# Nanobody variants against an Actinomycetota helix-turn-helix transcriptional regulator

Target sequence: MPEVQADAHRVLCHIDELLAERGMTQTELAQRMGLSLVNLSILKNNRARAIRFSTLTALCDALQCQPGDLFSVRSGATTVHAPDGQP

Starting nanobody, numbered sequentially along the chain: QVQLQESGGGLVQSGGSLRLSCAASRNISSFWLTGWYRQAPGNQRELVASISRYGGTYYVDSVKGRFTISRDIAENTVYLQMNSLNPEDTAVYYCKGIIIRDPIVNYYWGKGTQVTVSS

The two are predicted to dock like this:
């Protein structure tokens, strides 16, 4: 059976869209935050399991945004609890 | 149907001010990002300023300290206050709105308003 982690997160990060709209590179963002490119890549590609509030603050300062602008939660409609619920 | 309508453009002398308005046909709080772009003849359209759903503002370096983006949710309108204008600010100014309905991102543009700054 393919391994599906229970409660795999559905948080989507919109850093790439903000970078695109502002013409800012991820290298420039990482420099402003004092964050490695590797750690930024993990975050912006939805692979982070957590974010420290200090990192969130630095991110919002560098992108001049609020936390709600950075993240949304993808709808769970495609993972409805009973898609395999054949009676 | 989402529509954006700009107004407030015109001719102004160098050093003058203008306020652009962008009226939206739907609640502006539904936009993830709204902003102003401009395009001078022969140039690519470029960002000027943007405001996010939760109030984050961003300005390109060439307008920092001179331009202010704001919004009035009750009026469904985004504003660009442009002060200390110079001839390099001459362009057609466009309002842009972005709506994110994961995984879909939709972009909406106004028709533009001309700003001309005489020396």
């Amino acid at each position: 059976m393919p391994e599906v982690q229970a409660d795999a997160h559905r948080v989507l990060c919109h850093i790439d869209e903000l970078l695109a709209e502002r013409g800012m590179t991820q290298t420039e963002l990482a420099q402003r935050m004092g964050l490695s490119l590797v750690n930024l890549s993990i975050l912006k590609n939805n692979r982070a399991r957590a974010i420290r509030f200090s990192t969130l603050t630095a991110l919002c300062d560098a992108l001049q945004c609020q936390p709600g602008d950075l993240f949304s939660v993808r709808s769970g409609a495609t993972t409805v609890h009973a898609p395999d619920g054949q009676p | 149907q989402v529509q954006l309508q700009e107004s407030g453009g015109g001719l102004v002398q160098s050093g003058g001010s203008l306020r652009l308005s962008c009226a939206a046909s739907r609640n502006i709080s539904s936009f993830w990002l709204t902003g102003w772009y401009r395009q001078a003849p022969g140039n690519q359209r470029e960002l000027v300023a943007s405001i996010s759903r939760y109030g984050g503002t961003y300005y390109v370096d060439s307008v920092k300290g001179r331009f202010t983006i704001s919004r009035d949710i009750a009026e469904n309108t985004v504003y660009l206050q442009m002060n200390s204008l110079n001839p390099e600010d001459t362009a057609v100014y466009y309002c842009k709105g972005i709506i994110i309905r994961d995984p879909i991102v939709n972009y909406y543009w106004g028709k533009g308003t001309q700003v001309t700054v005489s020396s």

All structures and binding effects described here are computed predictions, not experimental measurements.

## CDR2 and its neighboring loops

S50A, in CDR2, was computed to be unfavorable. The serine had grazed the target's helical R22, and the alanine variant could not be placed reliably. The hydroxyl may have mattered more than its faint contact suggested.

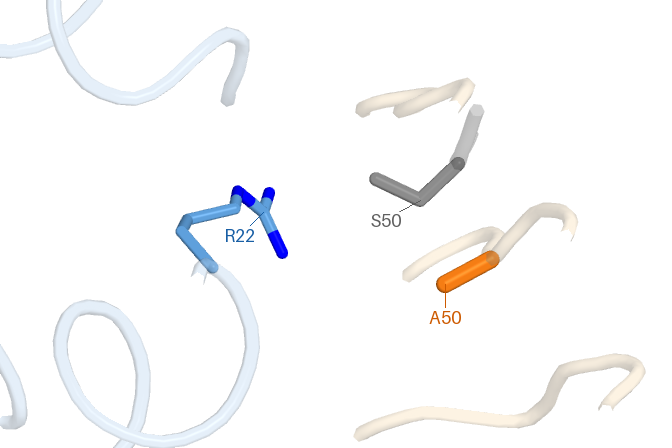
S50A near target R22, with the old side chain in gray, the new one in orange and target residues in blue. These views use one predicted model apiece and draw its polar contacts as dashes; the description keeps to bonds found in a majority of the models.

T57I, also in CDR2, was superior by the score and became the template. Both side chains only brushed Q64 in a target loop, and binder L33 stopped packing against target E21. These contacts did not explain the gain.

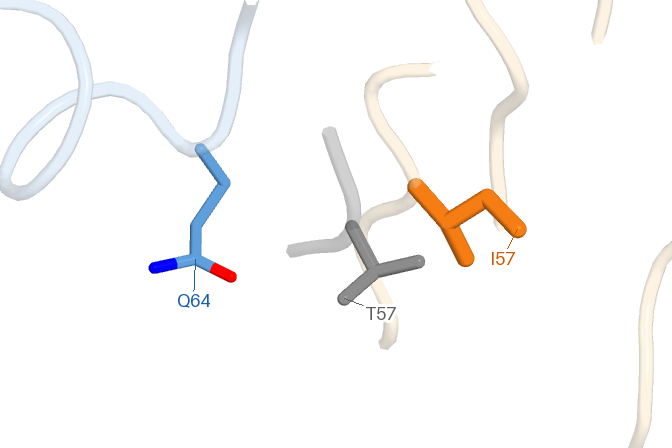
T57I beside target Q64.

L33K/Y54H/K96R/D102V, spanning all three CDRs, was computed to be strongly unfavorable and gave no dependable binding geometry. In the template, L33 had skimmed target L18 and R22, Y54 had covered target Q66, G68 and D69, and K96 had formed a salt bridge with target E21. Binder D102 had packed against L12 and hydrogen-bonded to S72. No single mutation could be blamed.

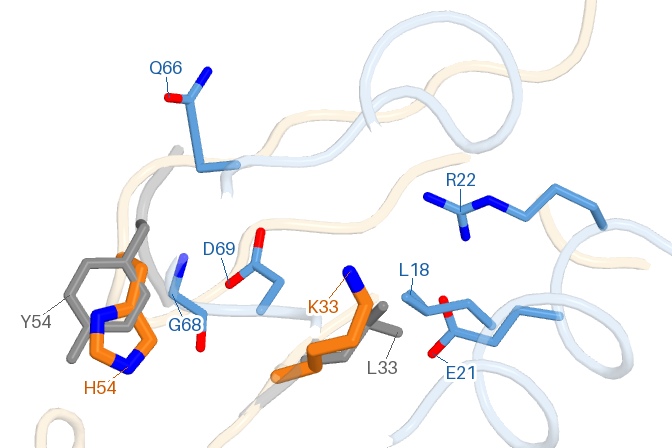
Y54H and L33K with target L18, E21, R22, Q66, G68 and D69.

Y54D alone was inferior by the score. The aspartate kept the packing against target Q66 and G68 and the backbone hydrogen bond to D69, but it no longer packed on D69 and brought a second negative charge close to it. Repulsion and loss of the ring were plausible causes.

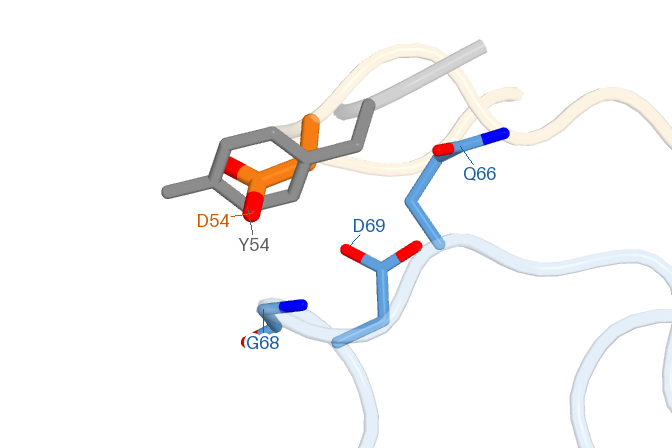
Y54D with target Q66, G68 and D69.

The CDR2 mutation Y58Q was computed to be unfavorable. Tyrosine had rested against target R22 and Q64, whereas glutamine packed only on R22 and hydrogen-bonded to it. Binder L33 also regained its contact with E21. The new bond apparently could not replace a broad aromatic face, which suits an arginine neighbor.

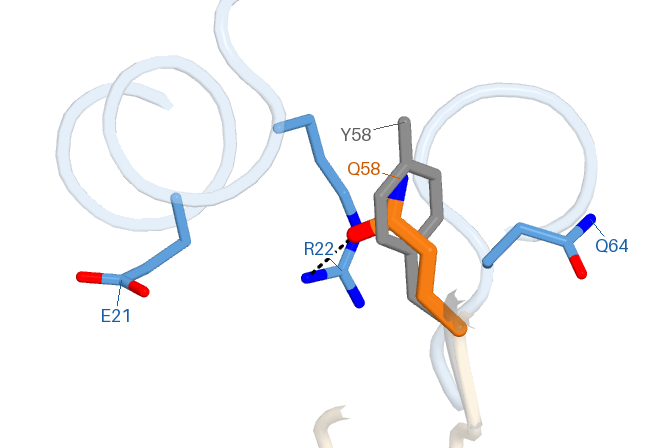
Y58Q with target E21, R22 and Q64.

## The acidic helix face and the D69 patch

Y107E, in CDR3, left the score essentially unchanged and was not retained. The tyrosine had only marginal contact with target E17 and E21 in this template. Glutamate placed a like charge near E21 at no evident cost, suggesting a peripheral position.

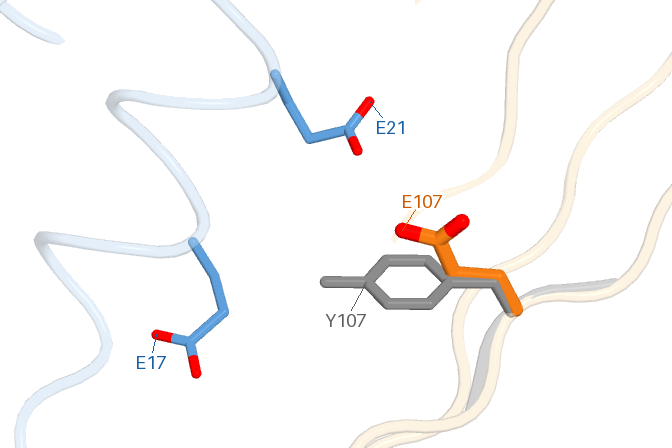
Y107E near target E17 and E21.

Y54R/I57D/I98M/D102S was far inferior by the score, and the placement of the nanobody became uncertain. The mutations replaced the ring lying against target D69, the isoleucine near Q64, the CDR3 isoleucine packed on E21 and the aspartate bonded to S72. Although arginine could in principle pair with D69, the combination did not reveal its individual effect.

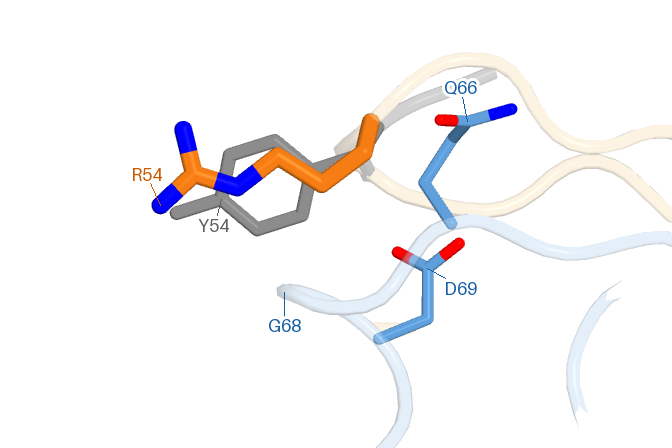
Y54R with target Q66, G68 and D69.

W32M/G56N/Y58E/D102T was also computed to be highly unfavorable, with no trustworthy model of the complex. W32, in CDR1, had spanned target H14, E17 and L18 and hydrogen-bonded to the D69 backbone, a role that methionine, lacking an indole NH, could not fully reproduce. The variant also enlarged G56 beside the target's Q64–Q66 loop, removed the ring from R22 and replaced the D102 carboxylate. Any of these could have contributed.

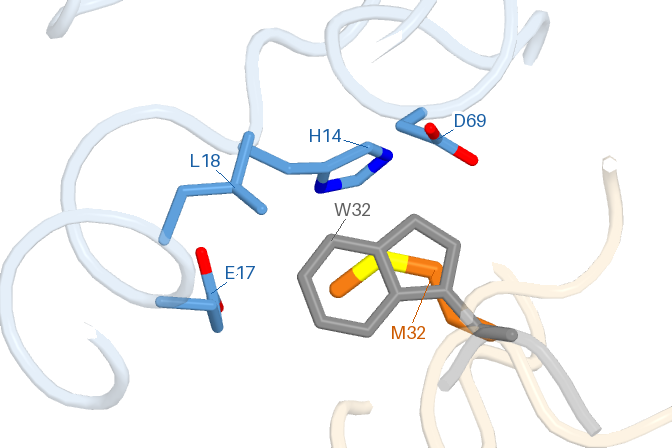
W32M with target H14, E17, L18 and D69.

By the score, L33I/Y54F/K96Y/I100N was markedly inferior. I33 packed against target E21, while F54 kept the G68 and D69 packing but lost Q66 and the backbone bond to D69. Y96 exchanged the E21 salt bridge for a hydrogen bond, and N100, in CDR3, bonded to target H14 instead of packing against it.

In the binder framework, L47 reached E21 but Y37 lost its hydrogen bond to it. Binder D102 lost its bond to S72 and lay near the like-charged E17. Disruption of the polar network around E21 was a plausible, though not isolated, cause.

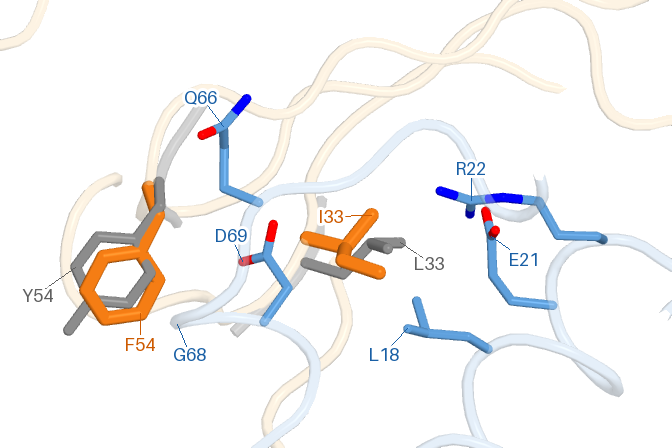
Y54F and L33I with target L18, E21, R22, Q66, G68 and D69.

R53S, in CDR2, was computed to be unfavorable. Both residues made only slight contact with target D69, so direct contacts offered no explanation. Arginine may have supplied longer-range attraction to this acidic patch.

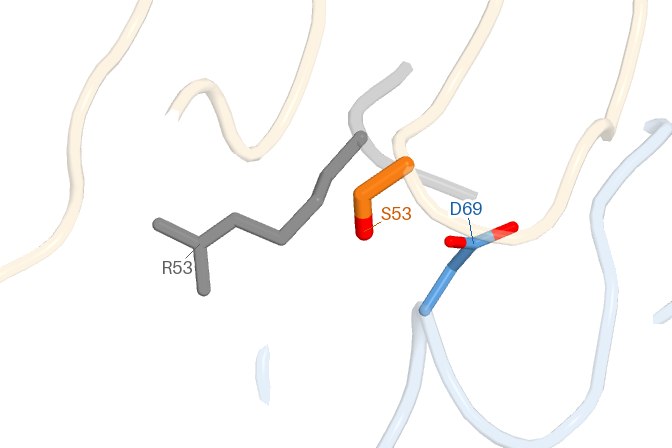
R53S near target D69.

S52N/R53K/I57T/Y107R was much inferior by the score and yielded no well-defined complex. In CDR2, it replaced S52, which had packed against and hydrogen-bonded to target D69, kept a positive charge at 53 and reversed the earlier gain at 57. It also put arginine at a CDR3 position near target E17 and E21. The individual effects remained unresolved.

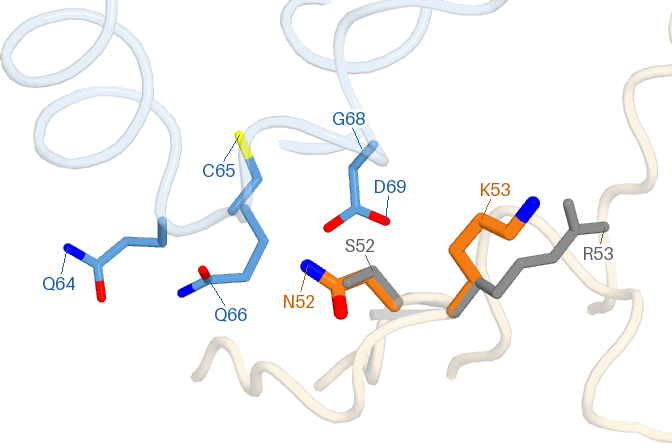
S52N and R53K, overlaid on the template's pose, with target Q64, C65, Q66, G68 and D69.

## CDR3 and the target strands

P103T was computed to be favorable and was carried into the template. Proline had made no persistent contact, whereas threonine packed against L12 on a target strand. Binder D102 moved from L12 and S72 to pack on R74 and hydrogen-bond to the S75 backbone, and I100 added contact with target E17. Releasing the proline's backbone constraint may have let CDR3 settle into a better fit.

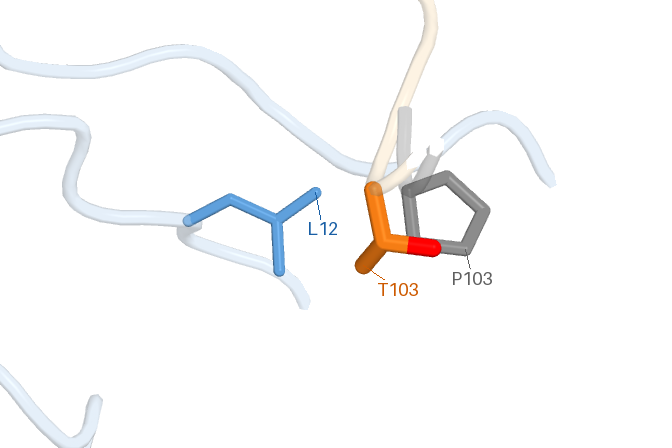
P103T beside target L12.

## The surface between R22 and D69

G56H, in CDR2, was inferior by the score. Where glycine had lain lightly against the target, histidine packed on Q64, C65 and Q66 and hydrogen-bonded to the Q64 backbone. However, binder Y54 lost its packing against Q66 and D69 and its backbone bond to D69. The added bulk seemed to displace more valuable contacts than it created.

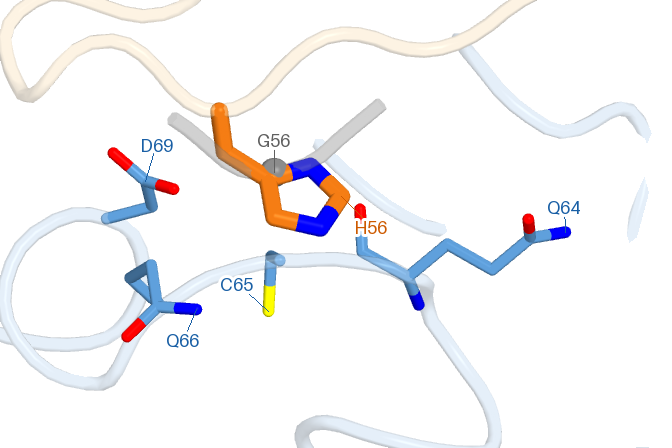
G56H with target Q64, C65, Q66 and D69.

S52K/I100Y/T103W/Y107K was computed to be very unfavorable, and its binding mode could not be established. Larger side chains replaced S52 at target D69, I100 at H14 and E17, and T103 at L12. Y107, which in this template packed against and hydrogen-bonded to E17, was also replaced. Crowding was one possible cause, and adding lysines near acidic residues did not rescue the combination.

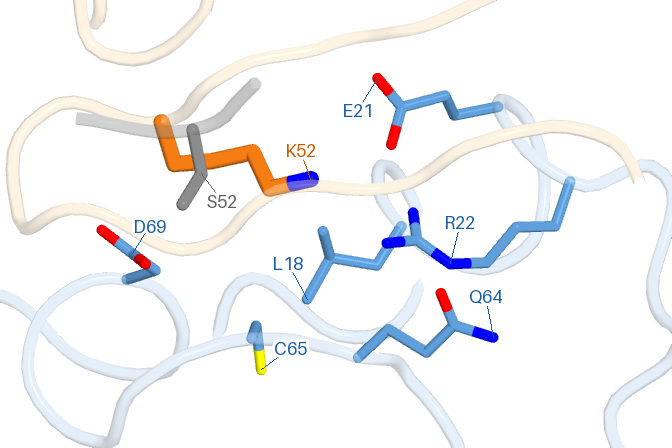
S52K with target L18, E21, R22, Q64, C65 and D69.

S50Y/S52L/Y54F/N106D was superior by the score and became the template. Y50 traded the hydrogen bond that serine had by then formed with target R22 for packing against L18 and R22. L52 gave up serine's bond to D69 but packed against L18, C65 and D69. F54 lost Q66 while keeping the G68 and D69 packing and the backbone bond to D69. Position 106, in CDR3, made no lasting contact before or after.

Elsewhere in the binder, L33 regained E21, R53 bonded to D69 through its backbone, and V105 packed on E17 as Y107 left it. Better nonpolar coverage of target L18 and C65 probably helped, although no mutation could be credited alone. Y54F had now appeared in both a favorable and an unfavorable combination.

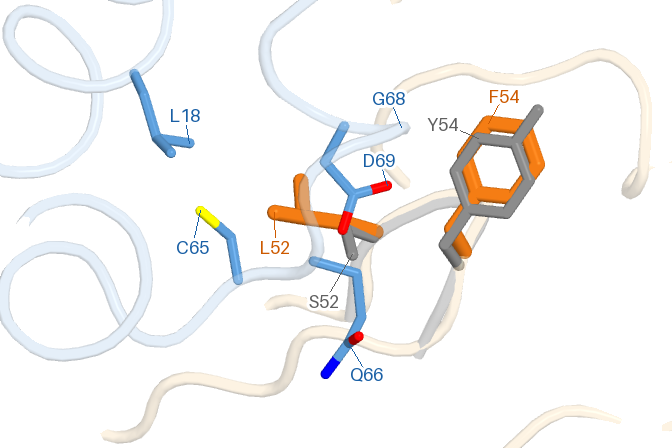
Y54F and S52L with target L18, C65, Q66, G68 and D69.

Y58W was about level with the template by the score and was not adopted. Tryptophan packed against target R22 as tyrosine had, while binder I57 lost a backbone hydrogen bond to Q64. The larger ring offered no apparent advantage.

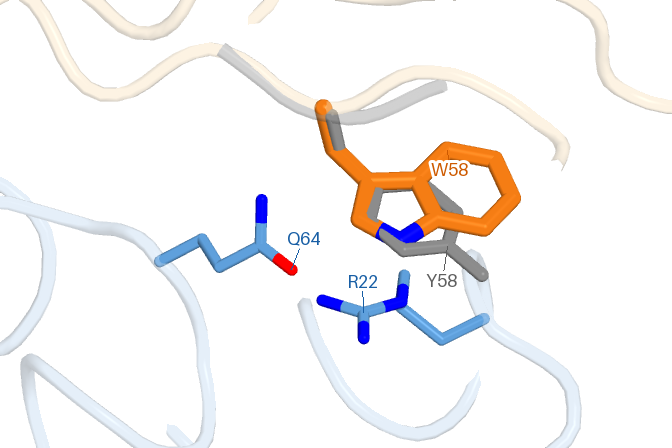
Y58W with target R22 and Q64.

## The interface as a whole

The best design carried S50Y/S52L/Y54F/T57I/P103T/N106D. It was far superior to the starting nanobody by the score, and its interface was predicted with confidence.

Final sequence: QVQLQESGGGLVQSGGSLRLSCAASRNISSFWLTGWYRQAPGNQRELVAYILRFGGIYYVDSVKGRFTISRDIAENTVYLQMNSLNPEDTAVYYCKGIIIRDTIVDYYWGKGTQVTVSS

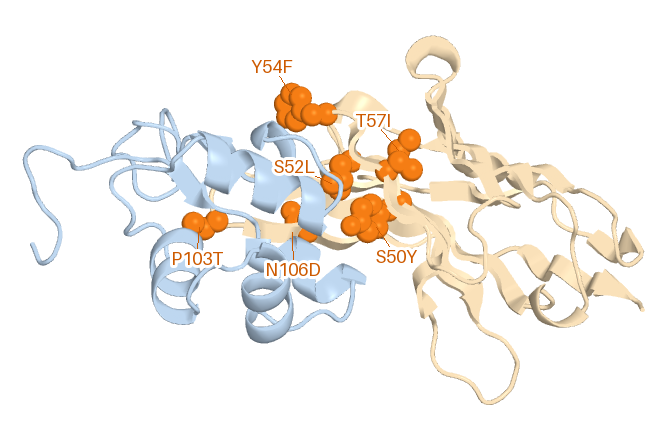
The final complex, with the target in pale blue, the binder in pale orange and side chains that differ from the start as orange spheres.

The predictions favored a binder that covered the target's nonpolar L18 and C65 while pairing with the surrounding acidic residues. Binder W32 spanned H14, E17 and L18, and the K96 salt bridge and Y37 hydrogen bond engaged E21, supported by packing from L33 and I98. None of these five residues was mutated alone, so their importance was inferred mainly from contacts.

In CDR2, the favored pattern was an aromatic at 50 and leucine at 52 (tested only together), arginine at 53, a ring at 54 against target G68 and D69, glycine at 56, isoleucine at 57 and an aromatic at 58 against R22. In CDR3, threonine was preferred to proline at 103 beside target L12, with I100 and D102 flanking it on the target surface.

The predictions argued against negative charge at 54, added bulk at 56, and trimming the side chains at 50, 53 or 58. New hydrogen bonds at 56 and 58 did not compensate for the contacts lost with them.